Researcher: What surface does the nanobody cover on this target, an AraC/XylS-type helix-turn-helix domain protein from Reticulibacter mediterranei?

The target sequence is MEVLRRPLEARAGWEHPTIKRAKEYLREHYAEEVPLQELADAVNMSPFHLARLFRQMVGLPPHAYQTQLRLASAKTLLAQGYSVGYVAHETGFFDQSHFTQQFRRHFLLTPGSYRKTASCS

The starting nanobody is QVQLVESGGGLVQAGGSLRLSCAASGIDISDFRMAWYRQDPGKQRALVARISKYGRIAYDDSVKGRFTISRDNAKNTVHLQMNSLKPEDTAVYYCNAYDLRKPKIYWGQGTQVTVSS

The two are predicted to dock like this:
């Protein structure tokens, strides 16, 4: 059984410049629809090549990465006391049901439960 | 200190026009997604129009072709031109600013729009 190691040292910090730019674009636009073609245009790469490279370098496709950005922001907004429905809408989820499903899958509790716990400080 | 101050609301006859303005201080709106929301009595605030920091615009279906959102980053203001107003457009309208990076949301105090038949 492997004993807990110190947190993984950041690898040399190198990341493909195009993937770095794609991540930054998604961070600036995550609350909107971002078609693969739009992301590809923003980083000057074909959509097919970008999707493959992004998955290879990041470990998930661009749309899944965007969903993670939405969930991270949603968690912060819920801790600030905003309602579940409002947070789902503002962070770009189609509806509250889809948001709740994705949030629970990612964080292993519902957005409502998280909001209640985080608000109690 | 961030403030969003709405103006331009009031009473208008059906078919008329109003121009709402939102003046921001304490932030540079060029870094923000800006939006107008409306609130009907007893209901949650609903999106009317939004404009991203990069100029991407979206409207609620009920106002497409009648309302126009715009931003003037140099004056740090956002506007909502409301044409062909209907009694069902009666609501309190709120300016909203969203910093996607922090994230952080700011709201104005709201301005009443009343459309009489």
């Amino acid at each position: 059984m492997e004993v807990l190691r110190r947190p993984l040292e950041a690898r040399a910090g190198w990341e493909h410049p195009t993937i770095k730019r794609a991540k930054e674009y998604l961070r600036e636009h995550y609350a909107e629809e971002v078609p693969l073609q739009e992301l590809a245009d923003a980083v000057n790469m074909s959509p097919f090549h970008l999707a493959r490279l992004f998955r290879q370098m990041v470990g998930l496709p661009p749309h899944a990465y965007q969903t993670q950005l939405r969930l991270a922001s949603a968690k912060t907004l819920l801790a600030q006391g905003y309602s579940v429905g409002y947070v789902a809408h503002e962070t770009g989820f189609f509806d509250q049901s889809h948001f709740t499903q994705q949030f629970r899958r990612h964080f292993l509790l519902t957005p409502g439960s998280y909001r209640k716990t985080a608000s109690c400080s | 200190q961030v403030q969003l101050v709405e103006s331009g609301g009031g009473l208008v006859q059906a078919g008329g026009s109003l121009r709402l303005s939102c003046a921001a201080s304490g932030i540079d709106i060029s870094d923000f997604r800006m939006a107008w929301y409306r609130q009907d009595p007893g209901k949650q605030r609903a999106l009317v129009a939004r404009i991203s920091k990069y100029g991407r615009i979206a409207y609620d279906d009920s106002v497409k072709g009648r309302f126009t959102i715009s931003r003037d980053n140099a004056k740090n203001t956002v506007h909502l031109q409301m044409n062909s107003l209907k009694p069902e457009d009666t609501a309190v309208y709120y300016c909203n600013a969203y910093d996607l990076r922090k994230p952080k949301i700011y709201w104005g105090q709201g301005t009443q729009v009343t459309v009489s038949s």

Modeller: It covers two neighbouring patches: an acidic stretch around the target's E28, Y30 and E32, and a helical surface carrying L77, Y86 and E90. Numbering runs sequentially along each chain, with no antibody scheme. All structures and outcomes here are computed, and no affinity is measured. Swaps are always in the binder, and the residues they contact belong to the target.

Researcher: The first trial is Y98F in CDR3. The tyrosine hydrogen-bonds to Y30 and packs against E90. What happens without its hydroxyl?

Modeller: Predicted affinity is much higher, and this becomes the working design. F98 gives up the hydrogen bond but lies against both L77 and E90. The site probably suits a nonpolar ring better than one with a hydroxyl to accommodate.

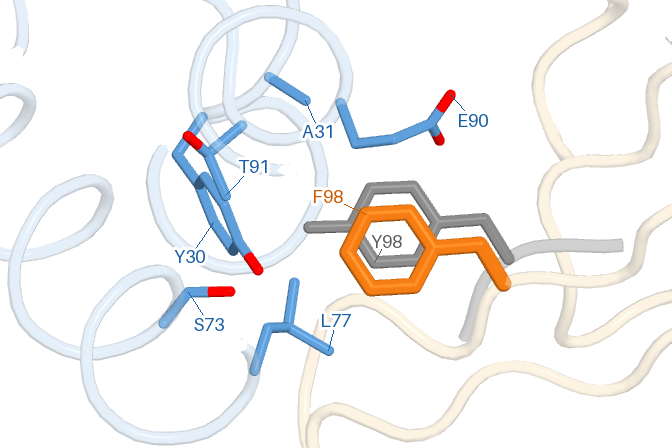
Y98F near the target's Y30, L77 and E90, with the old side chain gray, the new one orange and target residues blue. Throughout, dashed lines are the polar contacts of just the one model drawn; the text counts only contacts that most of the models share.

Researcher: What about S52L, F98W and P103E? S52 in CDR2 grazes E32, and F98 rests on L77 and E90. P103 in CDR3 sits against S73, T76 and L77, its backbone bonding to Q80.

Modeller: A large predicted loss, with no reliable binding pose. Tryptophan may be too bulky, or glutamate unwelcome beside L77, but the swaps can't be separated.

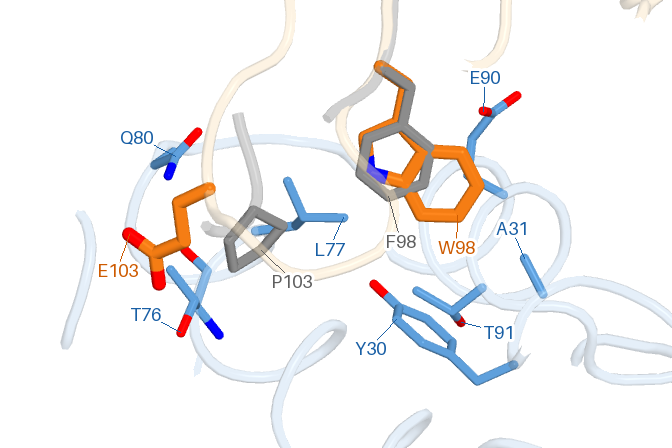
F98W and P103E overlaid on the earlier pose, near the target's T76, L77 and E90.

Researcher: Next come A58K, R101K and P103L. A58 in CDR2 has no lasting contact, R101 in CDR3 forms a salt bridge with E28, and P103 lies along the S73 helix.

Modeller: These rank about the same and aren't kept. Neither lysine holds a contact, and L103 keeps the helix packing without the Q80 bond. The binder's N96 loses its bond to Y86, and its I105 leaves L77. The contacts don't explain why this costs so little.

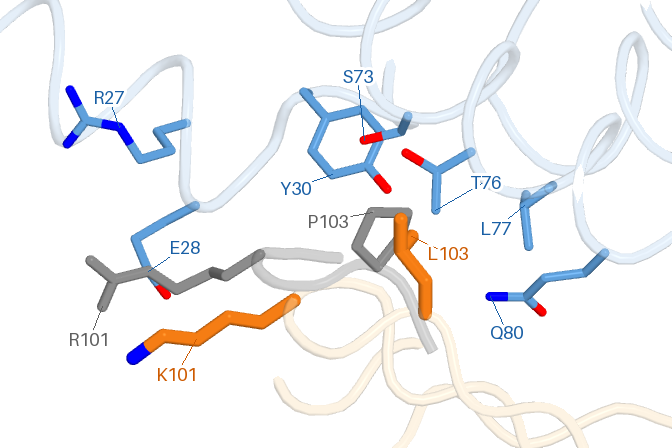
P103L and R101K near the target's E28, S73, T76 and L77.

Researcher: And Y54N, P103F and I105M? Y54 in CDR2 lies against E28 and H29, P103 against the S73 helix, and I105 in CDR3 against L77, Y82 and Y86.

Modeller: They are predicted to weaken binding sharply, and no convincing complex emerges. Reshaping three packing residues at once may disturb both patches.

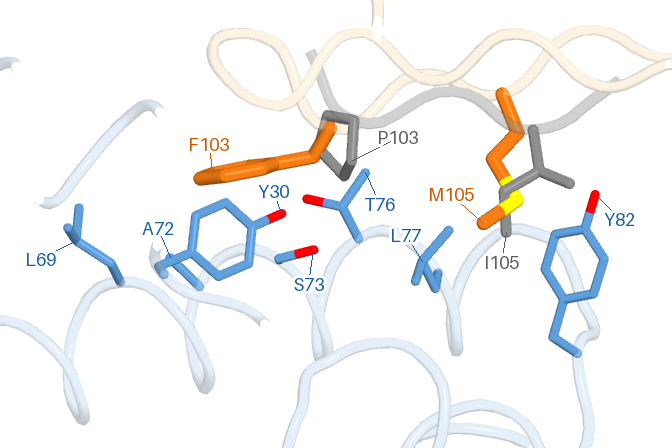
P103F and I105M near the target's S73, T76, L77 and Y82.

Researcher: Take R33Q, L100P and P103L. R33 in CDR1 forms a salt bridge with E90. L100 in CDR3 touches Y30 and A31, with a backbone bond to Y30, and P103 still lines the helix.

Modeller: A predicted gain, and all three enter the working design. Q33 hydrogen-bonds to both the side chain and backbone of E90. P100 keeps the Y30 contacts, and L103 covers S73 and T76. Elsewhere the binder's Y37 gains packing on E90, S52 packing on E32, and R50 a bond to the H89 backbone, though I105 leaves L77. Proline may stiffen the loop while glutamine fits E90 closely, but neither is tested alone.

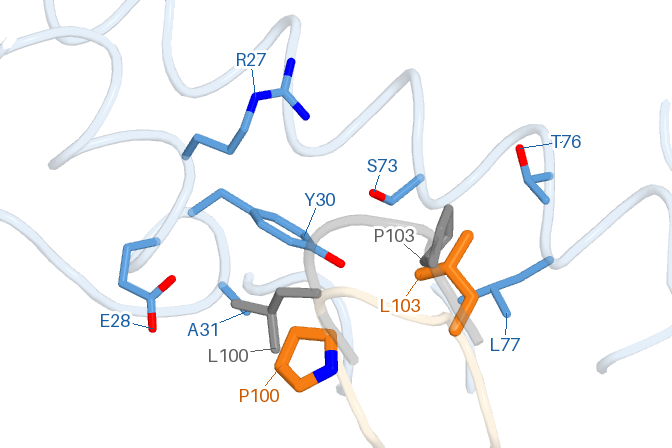
P103L and L100P near the target's Y30, S73 and T76.

Researcher: How do D28T, L103P and I105V fare? The binder's D28, in CDR1, makes no regular contact. L103 touches S73 and T76, and I105 touches Y82 and Y86.

Modeller: The variant ranks far lower. T28 stays free and P103 reaches L77 again, but V105 keeps only Y82. The binder's Y37, Y54 and N96 also lose packing, which suggests a looser fit across the interface.

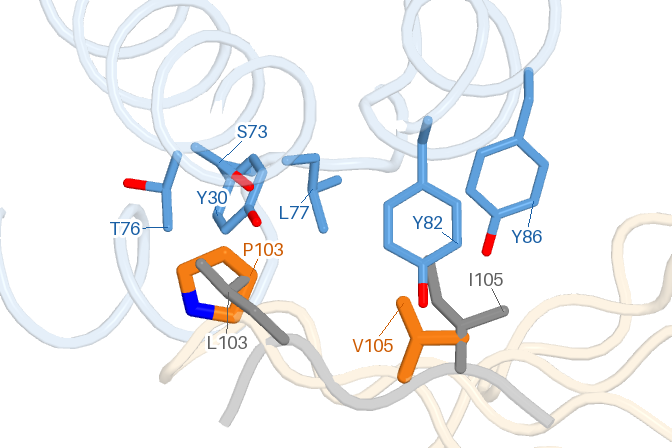
L103P and I105V near the target's L77, Y82 and Y86.

Researcher: Now P100R, L103R and I105E, where the old residues rest on Y30, on S73 and T76, and on the Y82–Y86 pair, respectively.

Modeller: The set is computed to be strongly unfavorable, with no dependable pose. Three charges replace nonpolar side chains at uncharged contacts, where shedding water is probably costly.

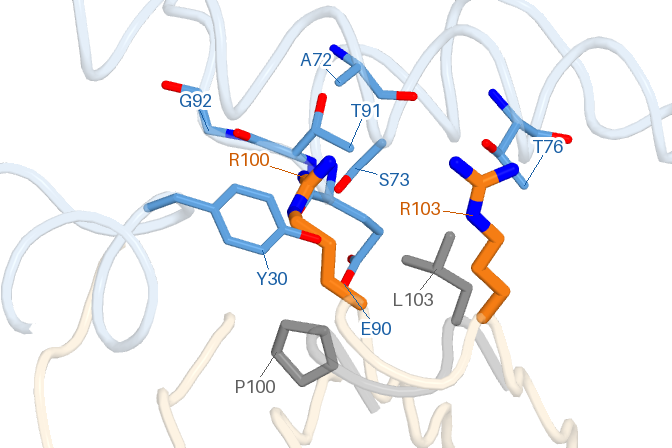
P100R and L103R overlaid on the earlier pose, near the target's Y30, S73 and T76.

Researcher: What does P100F do alone? The proline packs against Y30 and bonds to it through the backbone.

Modeller: Predicted affinity is much lower. F100 reaches Y30 and S73, but the backbone bond goes and the binder shifts. Q33 loses its bond to the E90 side chain, and S52 and N96 lose their packing on E32 and Y86. The ring seems too large to fit without displacing the binder.

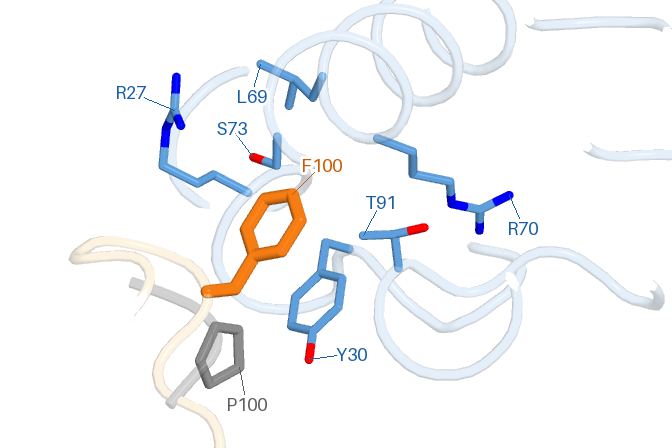
P100F near the target's Y30 and S73.

Researcher: Consider Q33K, L103P and I105P. Q33 bonds to E90, L103 covers S73 and T76, and I105 meets Y82 and Y86.

Modeller: They bring a large predicted loss and leave the pose uncertain. Lysine can't accept hydrogen bonds as glutamine does, and two more prolines may distort CDR3. Either could contribute.

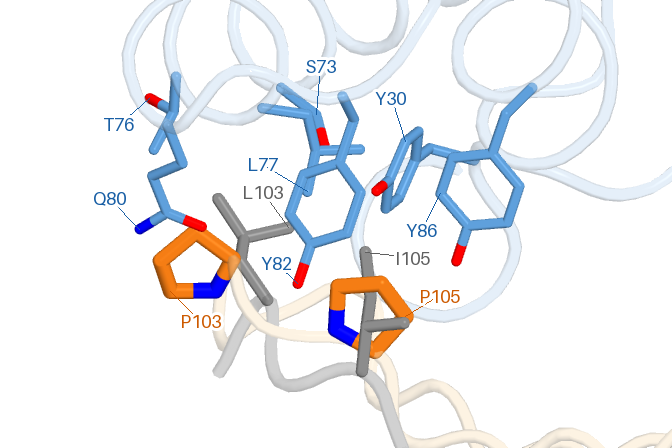
L103P and I105P near the target's T76, Y82 and Y86.

Researcher: What of Y54L, R101H and L103S? Y54 now hydrogen-bonds to E28 and lies against E28, H29 and E32. R101 pairs with E28, and L103 rests on S73 and T76.

Modeller: This ranks much lower. L54 keeps H29 and E32, with a backbone bond to the latter, but loses E28. H101 hydrogen-bonds to E28 in place of the salt bridge, S103 only brushes the helix, and the binder's R56 stops packing on E32. Less charge pairing and less buried surface are plausible causes.

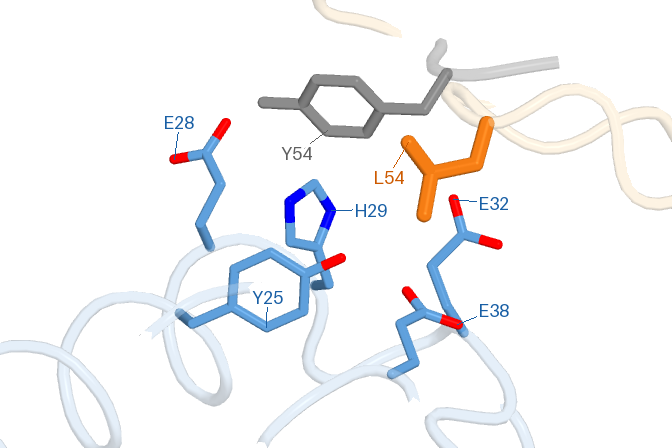
Y54L near the target's E28, H29 and E32.

Researcher: Then Y54P, N96Y and F98E? Y54 spans E28, H29 and E32, N96 in CDR3 bonds to and packs against Y86, and F98 meets L77 and E90.

Modeller: Binding is predicted to weaken greatly, and no pose can be trusted. Glutamate at 98 would put a negative charge beside E90, though the other swaps may matter too.

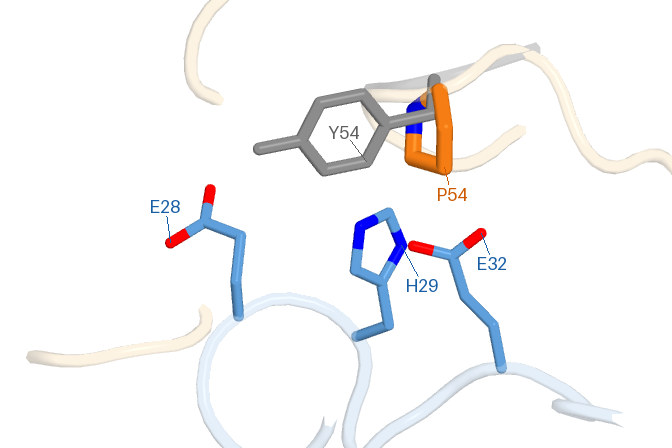
Y54P overlaid on the earlier pose, near the target's E28, H29 and E32.

Researcher: How about Y54L, N96I and P100L? The old residues hydrogen-bond to E28, Y86 and Y30, respectively.

Modeller: Predicted affinity is far lower. L54 keeps H29 and E32 but not E28, I96 hardly reaches Y86, and the binder's R56 loses packing on E32. L100 retains the Y30 bond and adds A31. That points tentatively to 54 and 96, where the new side chains can't hydrogen-bond.

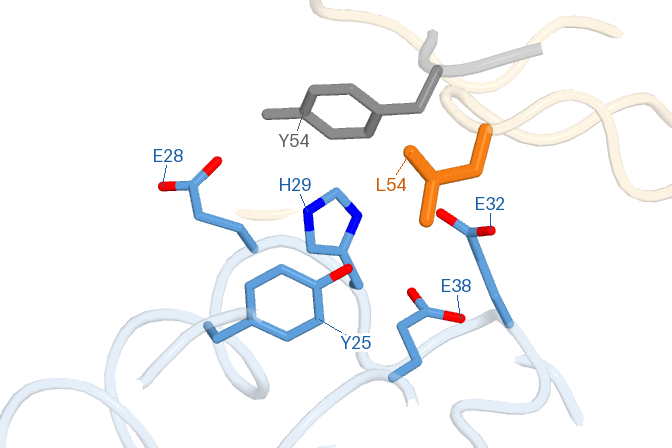
Y54L near the target's Y25, E28, H29 and E32.

Researcher: What about R101K by itself, at the salt bridge with E28?

Modeller: Predicted affinity is essentially unchanged, and arginine stays. Lysine makes the same bridge here, so either positive side chain appears adequate.

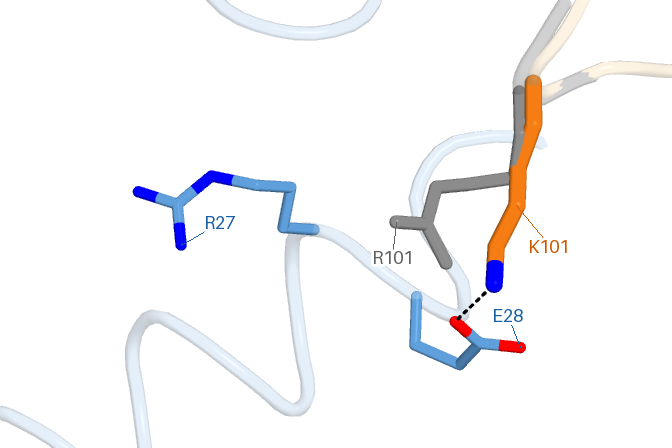
R101K near the target's R27 and E28.

Researcher: And K102T? This CDR3 lysine has no consistent target contact.

Modeller: It ranks about level and isn't adopted. Threonine finds no partner either, so the position probably contributes little.

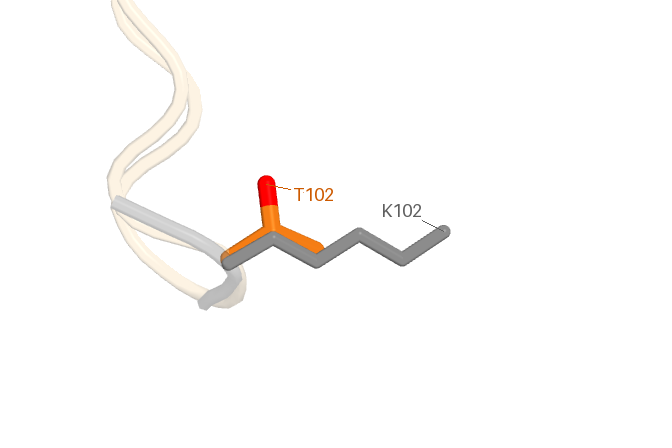
K102T, with no target residue close enough to be drawn.

Researcher: Next is Y54D alone, replacing the ring that bonds to E28 and lies across H29 and E32.

Modeller: It is computed to be unfavorable. D54 hydrogen-bonds to H29, but it gives up the ring's packing and puts a negative charge near E32. Both likely count against it.

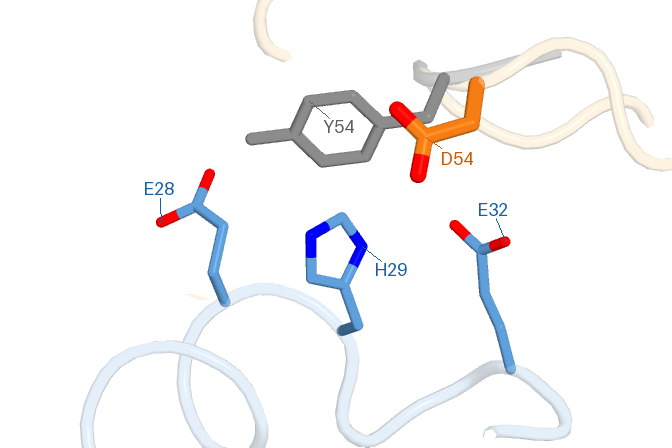
Y54D near the target's E28, H29 and E32.

Researcher: What follows from Q33H, P100L and I105V? Q33 bonds to E90, P100 holds Y30, and I105 touches Y82 and Y86.

Modeller: A large predicted loss. H33 merely skims A31, E32 and E90, while L100 keeps Y30 and adds A31, and V105 keeps both tyrosines this time. The missing E90 bonds are the most visible suspect, although histidine isn't tested alone.

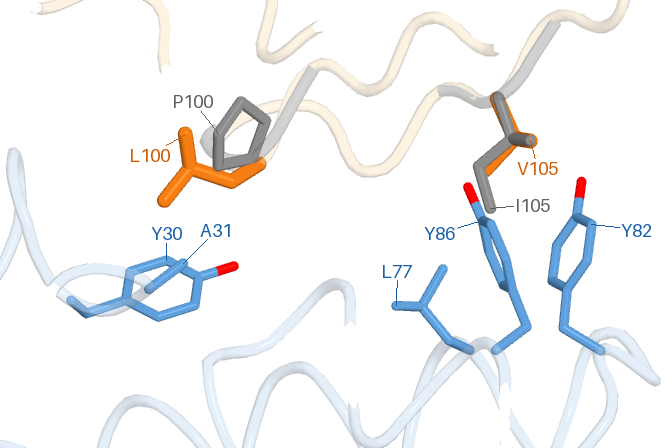
P100L and I105V near the target's Y30, A31, Y82 and Y86.

Researcher: Take R50K, I57T and A58K, all in CDR2. R50 hydrogen-bonds to the H89 backbone, while I57 and A58 have no stable contacts.

Modeller: Together they are predicted to strengthen binding, and they join the working design. K50 keeps the H89 bond, T57 stays free, and K58 reaches the F94 backbone. That added bond may help, but K58 found no partner in an earlier trial, so its value may depend on its neighbours.

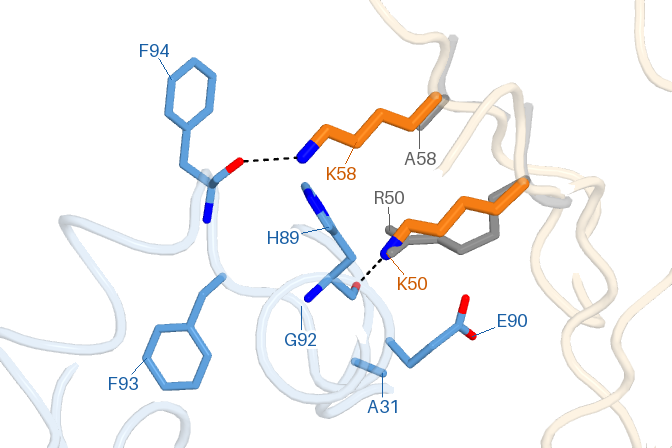
R50K and A58K near the target's H89 and F94.

Researcher: And Y54W, R56Y and F98H? Y54 bonds to E28 and covers H29. R56 in CDR2 forms salt bridges with E32 and E38 and bonds to the backbone of the target's E33. F98 rests on L77 and E90.

Modeller: The variant ranks far lower, with no credible pose. Removing arginine's charge from an acidic patch and making 98 more polar could both hurt, as could the bulk of tryptophan.

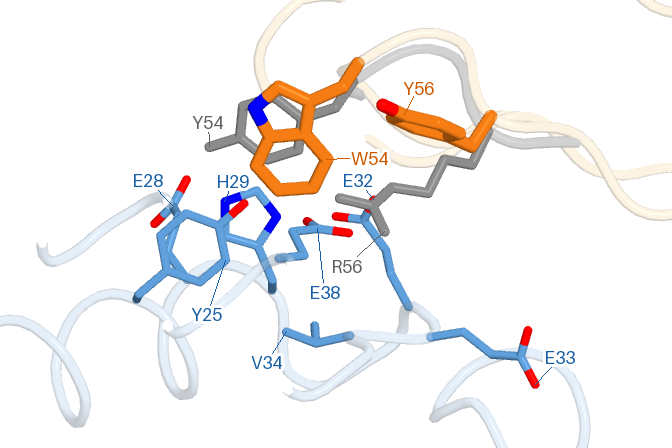
Y54W and R56Y overlaid on the earlier pose, near the target's E28, H29, E32 and E38.

Researcher: Which design comes out best overall?

Modeller: The one carrying R33Q, R50K, I57T, A58K, Y98F, L100P and P103L. It ranks far higher than the start, and its predicted interface is confident.

Its sequence is QVQLVESGGGLVQAGGSLRLSCAASGIDISDFQMAWYRQDPGKQRALVAKISKYGRTKYDDSVKGRFTISRDNAKNTVHLQMNSLKPEDTAVYYCNAFDPRKLKIYWGQGTQVTVSS

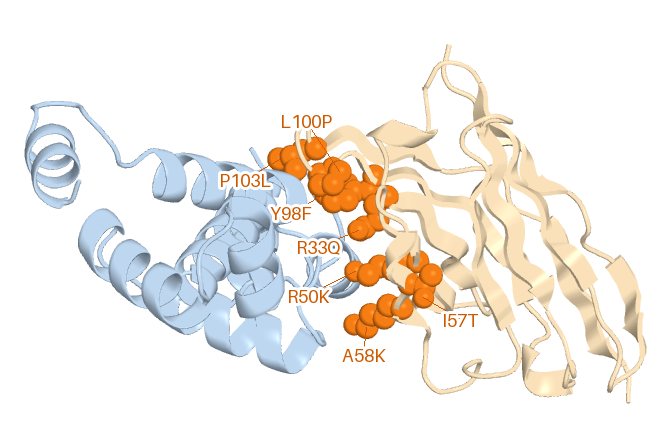
The final complex, with the target pale blue, the binder pale orange and side chains that differ from the start as orange spheres.

Researcher: So what does this target want from a binder?

Modeller: Against the acidic patch of E28, E32 and E38, the predictions favor positive side chains at binder positions 53, 56 and 101, with tyrosine at 54. Against the helical surface they favor phenylalanine at 98, the clearest single gain, supported by nonpolar packing from L103, I105 and W107. Position 100 does best with a compact residue that preserves the backbone bond to Y30.

Around those, the best design uses Q33 and Y37 to hydrogen-bond to E90, N96 to Y86, and lysines at 50 and 58 to the H89 and F94 backbone. Support for these comes from grouped swaps or contacts alone. The predictions argue against aspartate at 54 and a bulky ring at 100 and, less directly, against charges at 98, 103 and 105 or giving up the hydrogen bonds at 33 and 96.